The site on this target, a DUF192 domain-containing protein from Pseudomonadota, posed a problem of mixed chemistry. Its loops presented aromatic, sulfur-containing and acidic side chains beside a largely polar helical segment, so a binder had to cover nonpolar surface while satisfying the polar groups around it. The binder was a 113-residue nanobody, numbered here sequentially along its chain. All structures and effects on binding were computed, and none was tested by experiment.

Target sequence: MTRAGRFGALALAVLWGTASAAASDARLPLRIGPHAFQVELAATPQQRQRGLMGRTHLAADGGMLFVFEQPGRHCFWMHDTPLPLSIAFIDSAGRIASLADMQPRTETPHCPSADVRYALEVRQGEFQRRGITARMQVGGLPQ

Starting nanobody: QVQLQESGGGLVQPGGSLRLSCAASGTTDTFEFVGWYRQAPGKERELVASIQTNSPPYYAESVEGRFTISRDNVKNTLYLQMNSLKPEDTAMYYCRDLISDSWGQGTQVTVSS

Predicted complex (target, then binder):
């Protein structure tokens, strides 16, 4: 018997994957100086292309980390992205190369100042509010 | 400065096909992030498809599966293959280099209903 448990399964829900709200369960902790973020991961080409498109809410310590297979000048835009975002472009050594604020629903490209392997998008203003600037190290990045 | 010239527009029946071309000249060695836009009468200009180096092509939902964007880096030319055309595809089509924010003059596509 056991837990019979299930058993769950039974009652609550069924639609586990229904989660409209739980966009991703895979949150990655990142740290920049004393500041912690819990971010979603975009590591496949499809995940990176989708990004935060359509998203209207993001926690103050939330965001999305984009991981590229190779370093490069990876440009970003805000096509179909209603939420105002800031981006930090991060090189292969984990240092922030440059940052930008990005206006919602614009297709102006925002390109890093150097080759980068990662980009971190957060709610616009969260880097400024925390004093996060270029040359700072980002901890917790996947290899 | 990048200069862009579209061609290949015209009048076509529903279900037909057209291939648009965009020739780039000037300083074009950064043809890195480029796309096709369209503007139908009375509407705002909208993104149709785009290509960025090291990323899969992006397509607007209304054209996915029917249109194919491609790029020839030797000729510095961007293409849009448009199949299964519908009256709703009638618009002026523009090529854009998103990095330099350069636009072509446009080529008209008309799908007669």
């Amino acid at each position: 018997m056991t837990r019979a448990g299930r058993f769950g399964a039974l009652a609550l829900a069924v639609l586990w994957g229904t989660a409209s709200a739980a966009a991703s369960d895979a949150r990655l902790p990142l740290r920049i100086g004393p500041h912690a973020f819990q971010v979603e991961l975009a590591a496949t080409p499809q995940q990176r292309q989708r990004g935060l498109m359509g998203r209207t809410h993001l926690a103050a310590d939330g965001g999305m980390l984009f991981v590229f297979e190779q370093p490069g000048r990876h440009c970003f835009w805000m096509h179909d992205t209603p939420l105002p975002l800031s981006i930090a472009f991060i090189d292969s050594a984990g240092r922030i190369a440059s940052l930008a604020d990005m206006q919602p629903r614009t297709e102006t490209p925002h390109c890093p100042s150097a080759d980068v392997r990662y980009a971190l998008e957060v709610r616009q203003g969260e880097f400024q509010r925390r004093g996060i600037t270029a040359r700072m190290q980002v901890g917790g990045l996947p290899q | 400065q990048v200069q862009l010239q579209e061609s290949g527009g015209g009048l076509v029946q529903p279900g037909g096909s057209l291939r648009l071309s965009c020739a780039a000249s000037g300083t074009t060695d950064t043809f890195e992030f480029v796309g096709w836009y369209r503007q139908a009468p009375g509407k705002e200009r909208e993104l149709v498809a785009s290509i960025q180096t090291n990323s899969p092509p992006y397509y607007a939902e209304s054209v996915e599966g029917r249109f194919t964007i491609s790029r020839d880096n030797v000729k510095n030319t961007l293409y849009l293959q448009m199949n299964s055309l519908k009256p709703e595809d009638t618009a002026m089509y523009y090529c854009r280099d998103l990095i330099s924010d350069s636009w072509g003059q446009g080529t008209q596509v008309t799908v007669s209903s």

## Variant 1: F33->Y

The first substitution, F33->Y, added a hydroxyl to a CDR1 ring that lay against the target's C75, W77 and P109. Predicted affinity fell sharply, and no reliable complex emerged. A hydroxyl may have been hard to accommodate among these largely nonpolar neighbors.

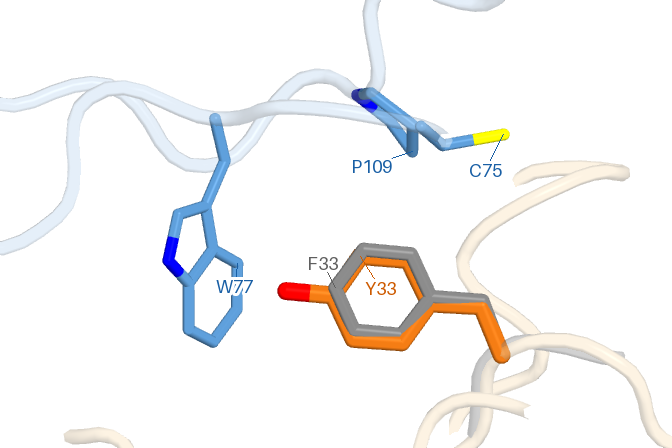
F33->Y laid onto the earlier pose near C75, W77 and P109, with the old side chain gray, the new one orange and target residues blue. Only one of the repeated predictions is pictured each time, with dashes for its possible hydrogen bonds; a bond that most other predictions lack is treated as absent in the text.

## Variant 2: F33->I and Q52->S

F33->I removed the same ring, while Q52->S shortened a CDR2 residue that touched the target's C75 and hydrogen-bonded to its backbone. Together they caused a large fall in predicted affinity and left the binding mode uncertain. Both may have weakened the hold around C75, but their effects could not be separated.

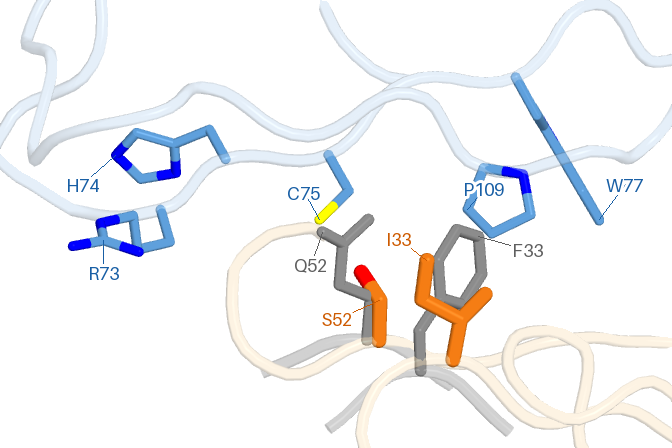
F33->I and Q52->S, with target residues R73, H74, C75, W77 and P109.

## Variant 3: Q52->Y

Q52->Y exchanged the amide bonded to the C75 backbone for an aromatic ring. Predicted affinity dropped steeply, with no dependable pose. Tyrosine probably could not place its polar group where the amide had been.

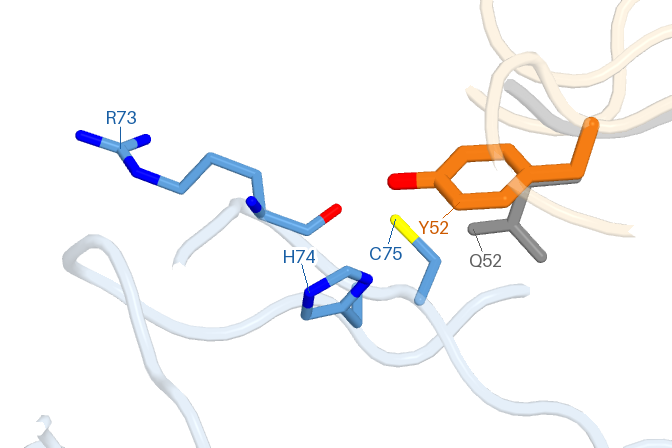
Q52->Y laid onto the earlier pose beside target residues R73, H74 and C75.

## Variant 4: I99->E

In CDR3, I99->E put a carboxylate in place of a hydrocarbon side chain resting on the target's P109. The result was a large fall in predicted affinity, and the nanobody could not be placed with confidence. A proline ring offers nothing to compensate a charge stripped of water, which may explain the loss.

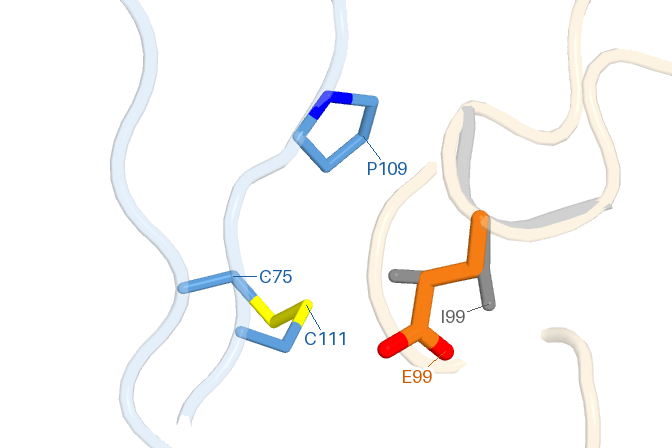
I99->E laid onto the earlier pose near target residues C75, P109 and C111.

## Variant 5: P56->A

P56->A changed a CDR2 proline that touched the target's P45 and hydrogen-bonded through its backbone to Q49. Predicted affinity rose, making this the best design so far.

A56 formed a backbone-to-backbone hydrogen bond with P45 and lay against P45 and Q46. Alanine has the backbone NH that proline lacks, which plausibly allowed this bond. The pose also shifted: the binder's N54 backbone bonded to R48, S55 reached Q49 and Y58 reached M53. In exchange, F33 left C75, L98 left P109, and P57 lost its backbone bond to Q49.

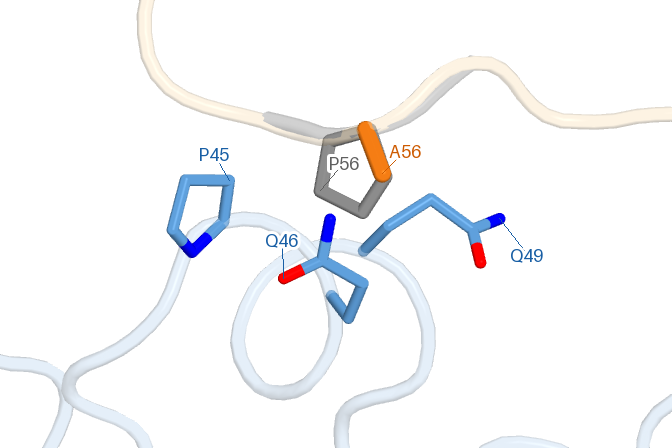
P56->A beside target residues P45, Q46 and Q49, with the old binder laid onto the new pose.

## Variant 6: F33->I and Y58->Q

With A56 in place, F33->I was paired with Y58->Q. F33 now rested on the target's W77, while Y58 in CDR2 covered Q49, M53 and H79 and hydrogen-bonded to H79 and D80. Predicted affinity fell.

I33 touched C75 instead of W77, and the binder's E32 also reached C75. Q58 retained Q49 and the bond to D80 but lost M53 and H79. The removal of either ring could have been responsible.

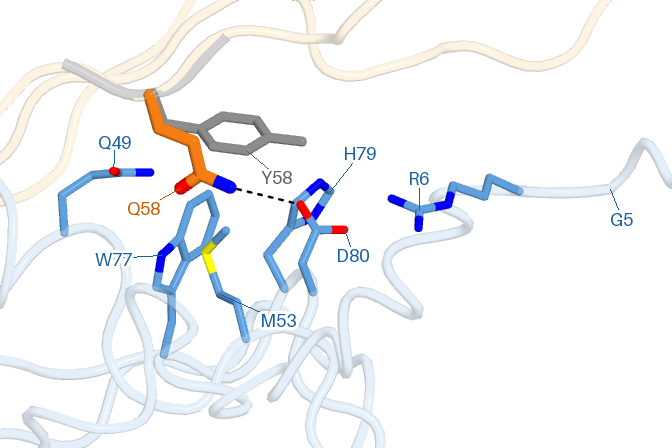
Y58->Q, with target residues including Q49, M53, H79 and D80.

## Variant 7: F33->Y and Y59->W

F33->Y, at the ring contacting W77, was combined with Y59->W, at a CDR2 position with no consistent target contact. Predicted affinity fell heavily, and modeling gave no trustworthy arrangement. The tyrosine's earlier result made it a suspect, although the tryptophan could also have contributed.

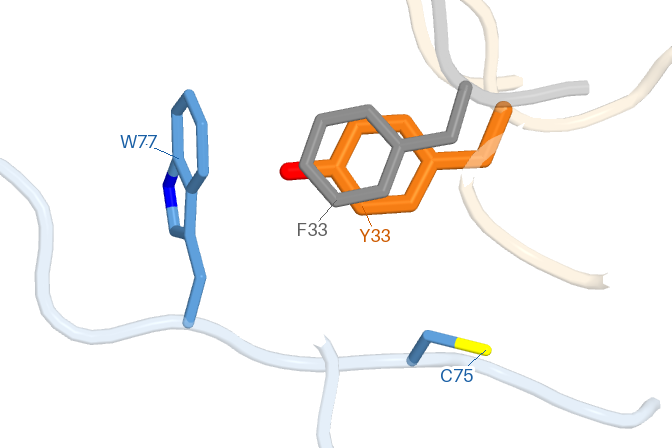
F33->Y beside target residues C75 and W77.

## Variant 8: Y58->E and I99->Y

Y58->E replaced the ring bonded to the target's H79 and D80, and I99->Y enlarged a side chain now resting on C75. A large fall in predicted affinity followed.

E58 kept contact with Q49 and M53 and a bond to H79, but brought its negative charge close to D80. Y99 lay against R73 and C75, the pose shifted, and the binder's R96 lost a salt bridge with E107. Repulsion from D80 was a likely contributor, though neither substitution was tested alone.

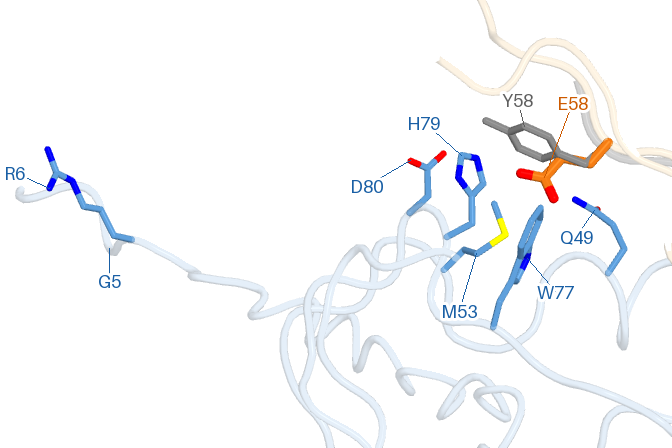
Y58->E, with target residues including Q49, M53, H79 and D80.

## Variant 9: S50->W and I99->V

S50->W greatly enlarged a CDR2 residue touching the target's W77, while I99->V trimmed the side chain on C75. Predicted affinity was essentially unchanged, and the pair was not carried forward.

In a shifted pose, W50 still met W77, V99 only grazed C75, and F33 regained C75. Both substitutions may have been neutral, or their effects may have canceled.

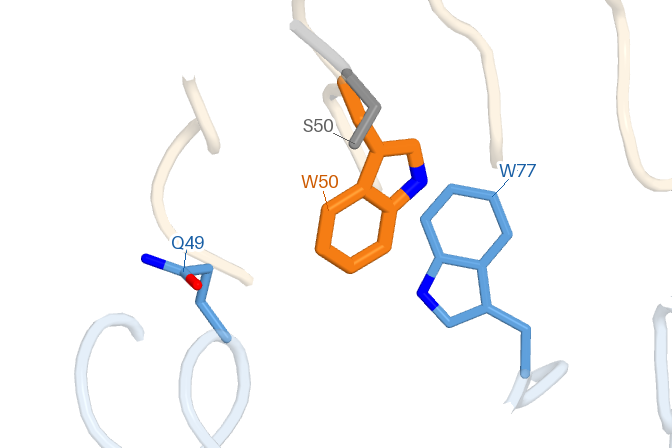
S50->W near target residues Q49 and W77.

## Variant 10: S55->F

S55->F introduced an aromatic ring where a small CDR2 serine had touched the target's Q49. Predicted affinity rose markedly, and this became the best design so far.

F55 settled against R48, F68 and F76, and the neighboring N54 also reached F68. The ring probably buried an aromatic patch beyond the reach of serine, with the long arginine side chain supplying further surface.

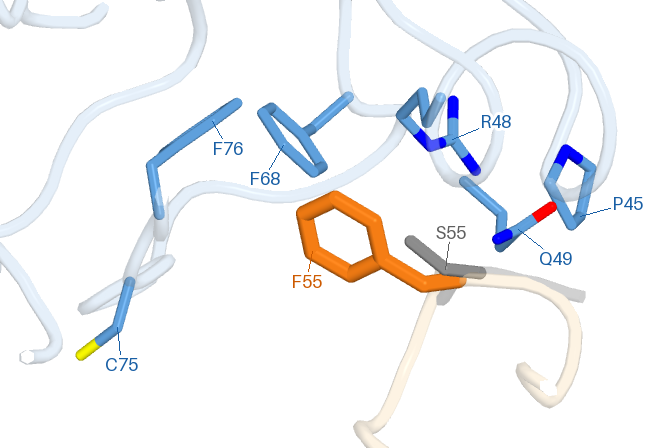
S55->F, with target residues including R48, Q49, F68 and F76.

## Variant 11: A56->M

In the design carrying F55, A56->M lengthened the residue that contacted P45, Q46 and Q49 and bonded to the P45 backbone. This time predicted affinity fell.

M56 preserved all these interactions, so the contacts did not explain the decline. A flexible side chain may have paid a cost in ordering without finding new partners.

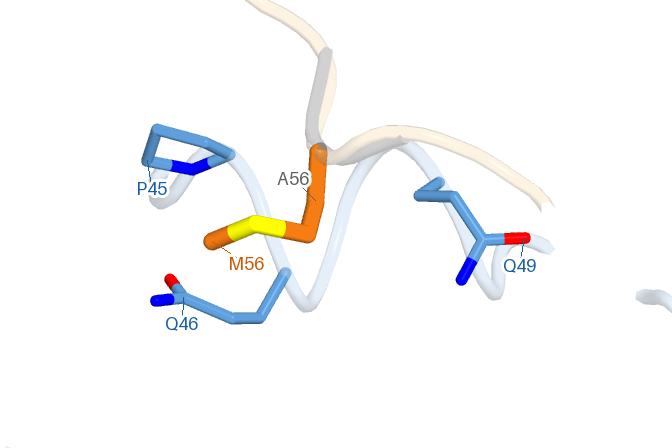
A56->M beside target residues P45, Q46 and Q49.

## Variant 12: Q52->N and L98->V

Q52->N shortened the amide bonded to the target's C75 backbone, and L98->V shortened a CDR3 residue lying on W77. With both, predicted affinity rose, and the pair joined the best design so far.

N52 kept the hydrogen bond, while V98 touched P109 as well as W77. The binder's F33 gained contact with C75, S50 with W77 and F55 with Q49, although F33 and I99 came away from P109. The shorter side chains may have let the surfaces fit more closely, but this comparison could not apportion the credit.

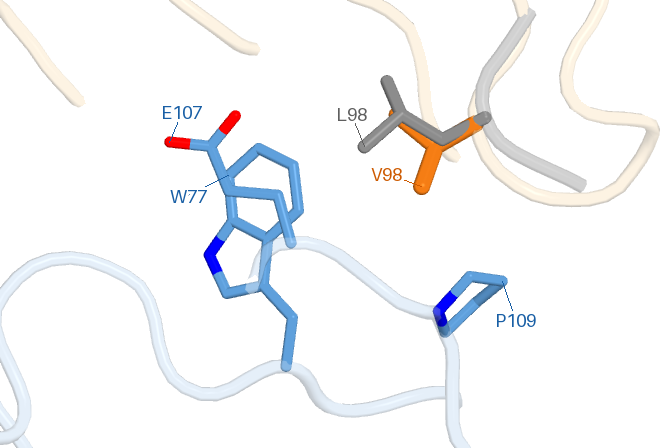
L98->V, with target residues W77, E107 and P109.

## Variant 13: F33->Y

F33->Y was made alone in this updated design, where the ring lay on C75 and W77. Predicted affinity fell.

Y33 kept both contacts and added a hydrogen bond to W77. That bond perhaps failed to repay the cost of removing water from the hydroxyl, consistent with the earlier tyrosine variants.

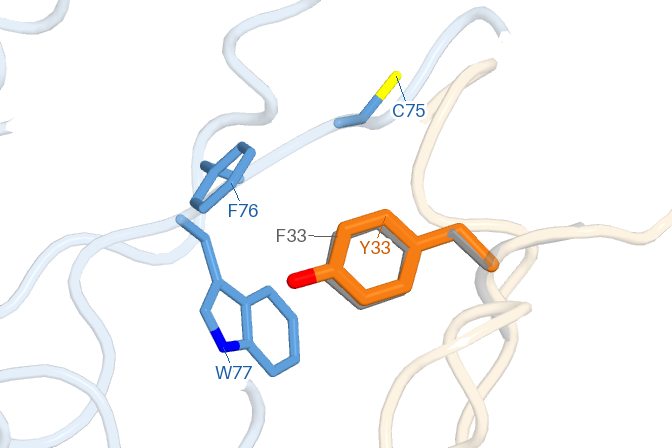
F33->Y beside target residues C75, F76 and W77.

## Variant 14: F33->E

F33->E replaced the ring on C75 and W77 with an acid. The fall in predicted affinity was severe, and no credible pose was obtained. Losing aromatic contact while introducing a charge probably suited this nonpolar surface poorly.

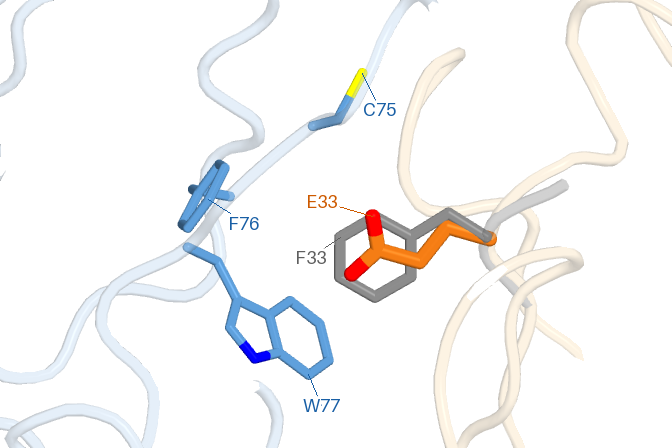
F33->E laid onto the earlier pose near target residues C75, F76 and W77.

## Variant 15: N52->Q

N52->Q restored the longer amide at the position bonded to the C75 backbone. Predicted affinity held about level, and N52 was retained.

Q52 made the same bond, although F33 lost contact with C75 and F55 with Q49. Either amide therefore appeared adequate, which pointed to L98->V as the main source of the gain in variant 12.

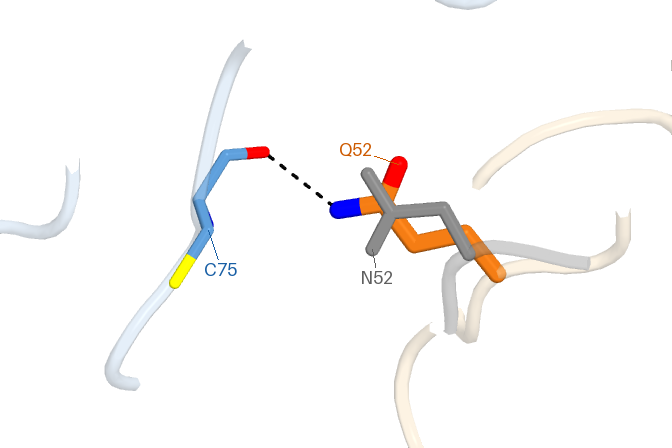
N52->Q beside the target's C75.

## The resulting design and the site's preferences

The best design overall was variant 12, carrying Q52->N, S55->F, P56->A and L98->V. Its interface was modeled with confidence, and its predicted affinity was far above that of the starting nanobody.

Final nanobody: QVQLQESGGGLVQPGGSLRLSCAASGTTDTFEFVGWYRQAPGKERELVASINTNFAPYYAESVEGRFTISRDNVKNTLYLQMNSLKPEDTAMYYCRDVISDSWGQGTQVTVSS

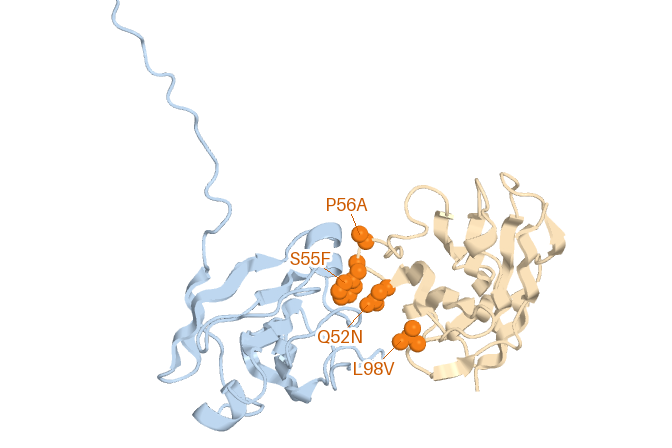
The whole final complex, with the target pale blue, the binder pale orange and side chains that differ from the start as orange spheres.

Around the target's C75, W77 and P109, the predictions favored phenylalanine at binder position 33, valine at 98 and an amide at 52 to bond with the C75 backbone. Toward the helical segment, they favored phenylalanine at 55 against R48, F68 and F76, and a small residue at 56 with a backbone NH available for P45. Y58 along Q49, M53 and H79 and the nonpolar I99 on C75 were also retained. The binder's Y37 and R96 bonded to E107, and L47 lay on W77 and H79, but these were never varied.

The predictions disfavored tyrosine or glutamate at 33, tyrosine at 52, proline or methionine at 56, and glutamate at 99. On weaker evidence from a paired substitution, they also argued against an acid at 58, close to the target's D80.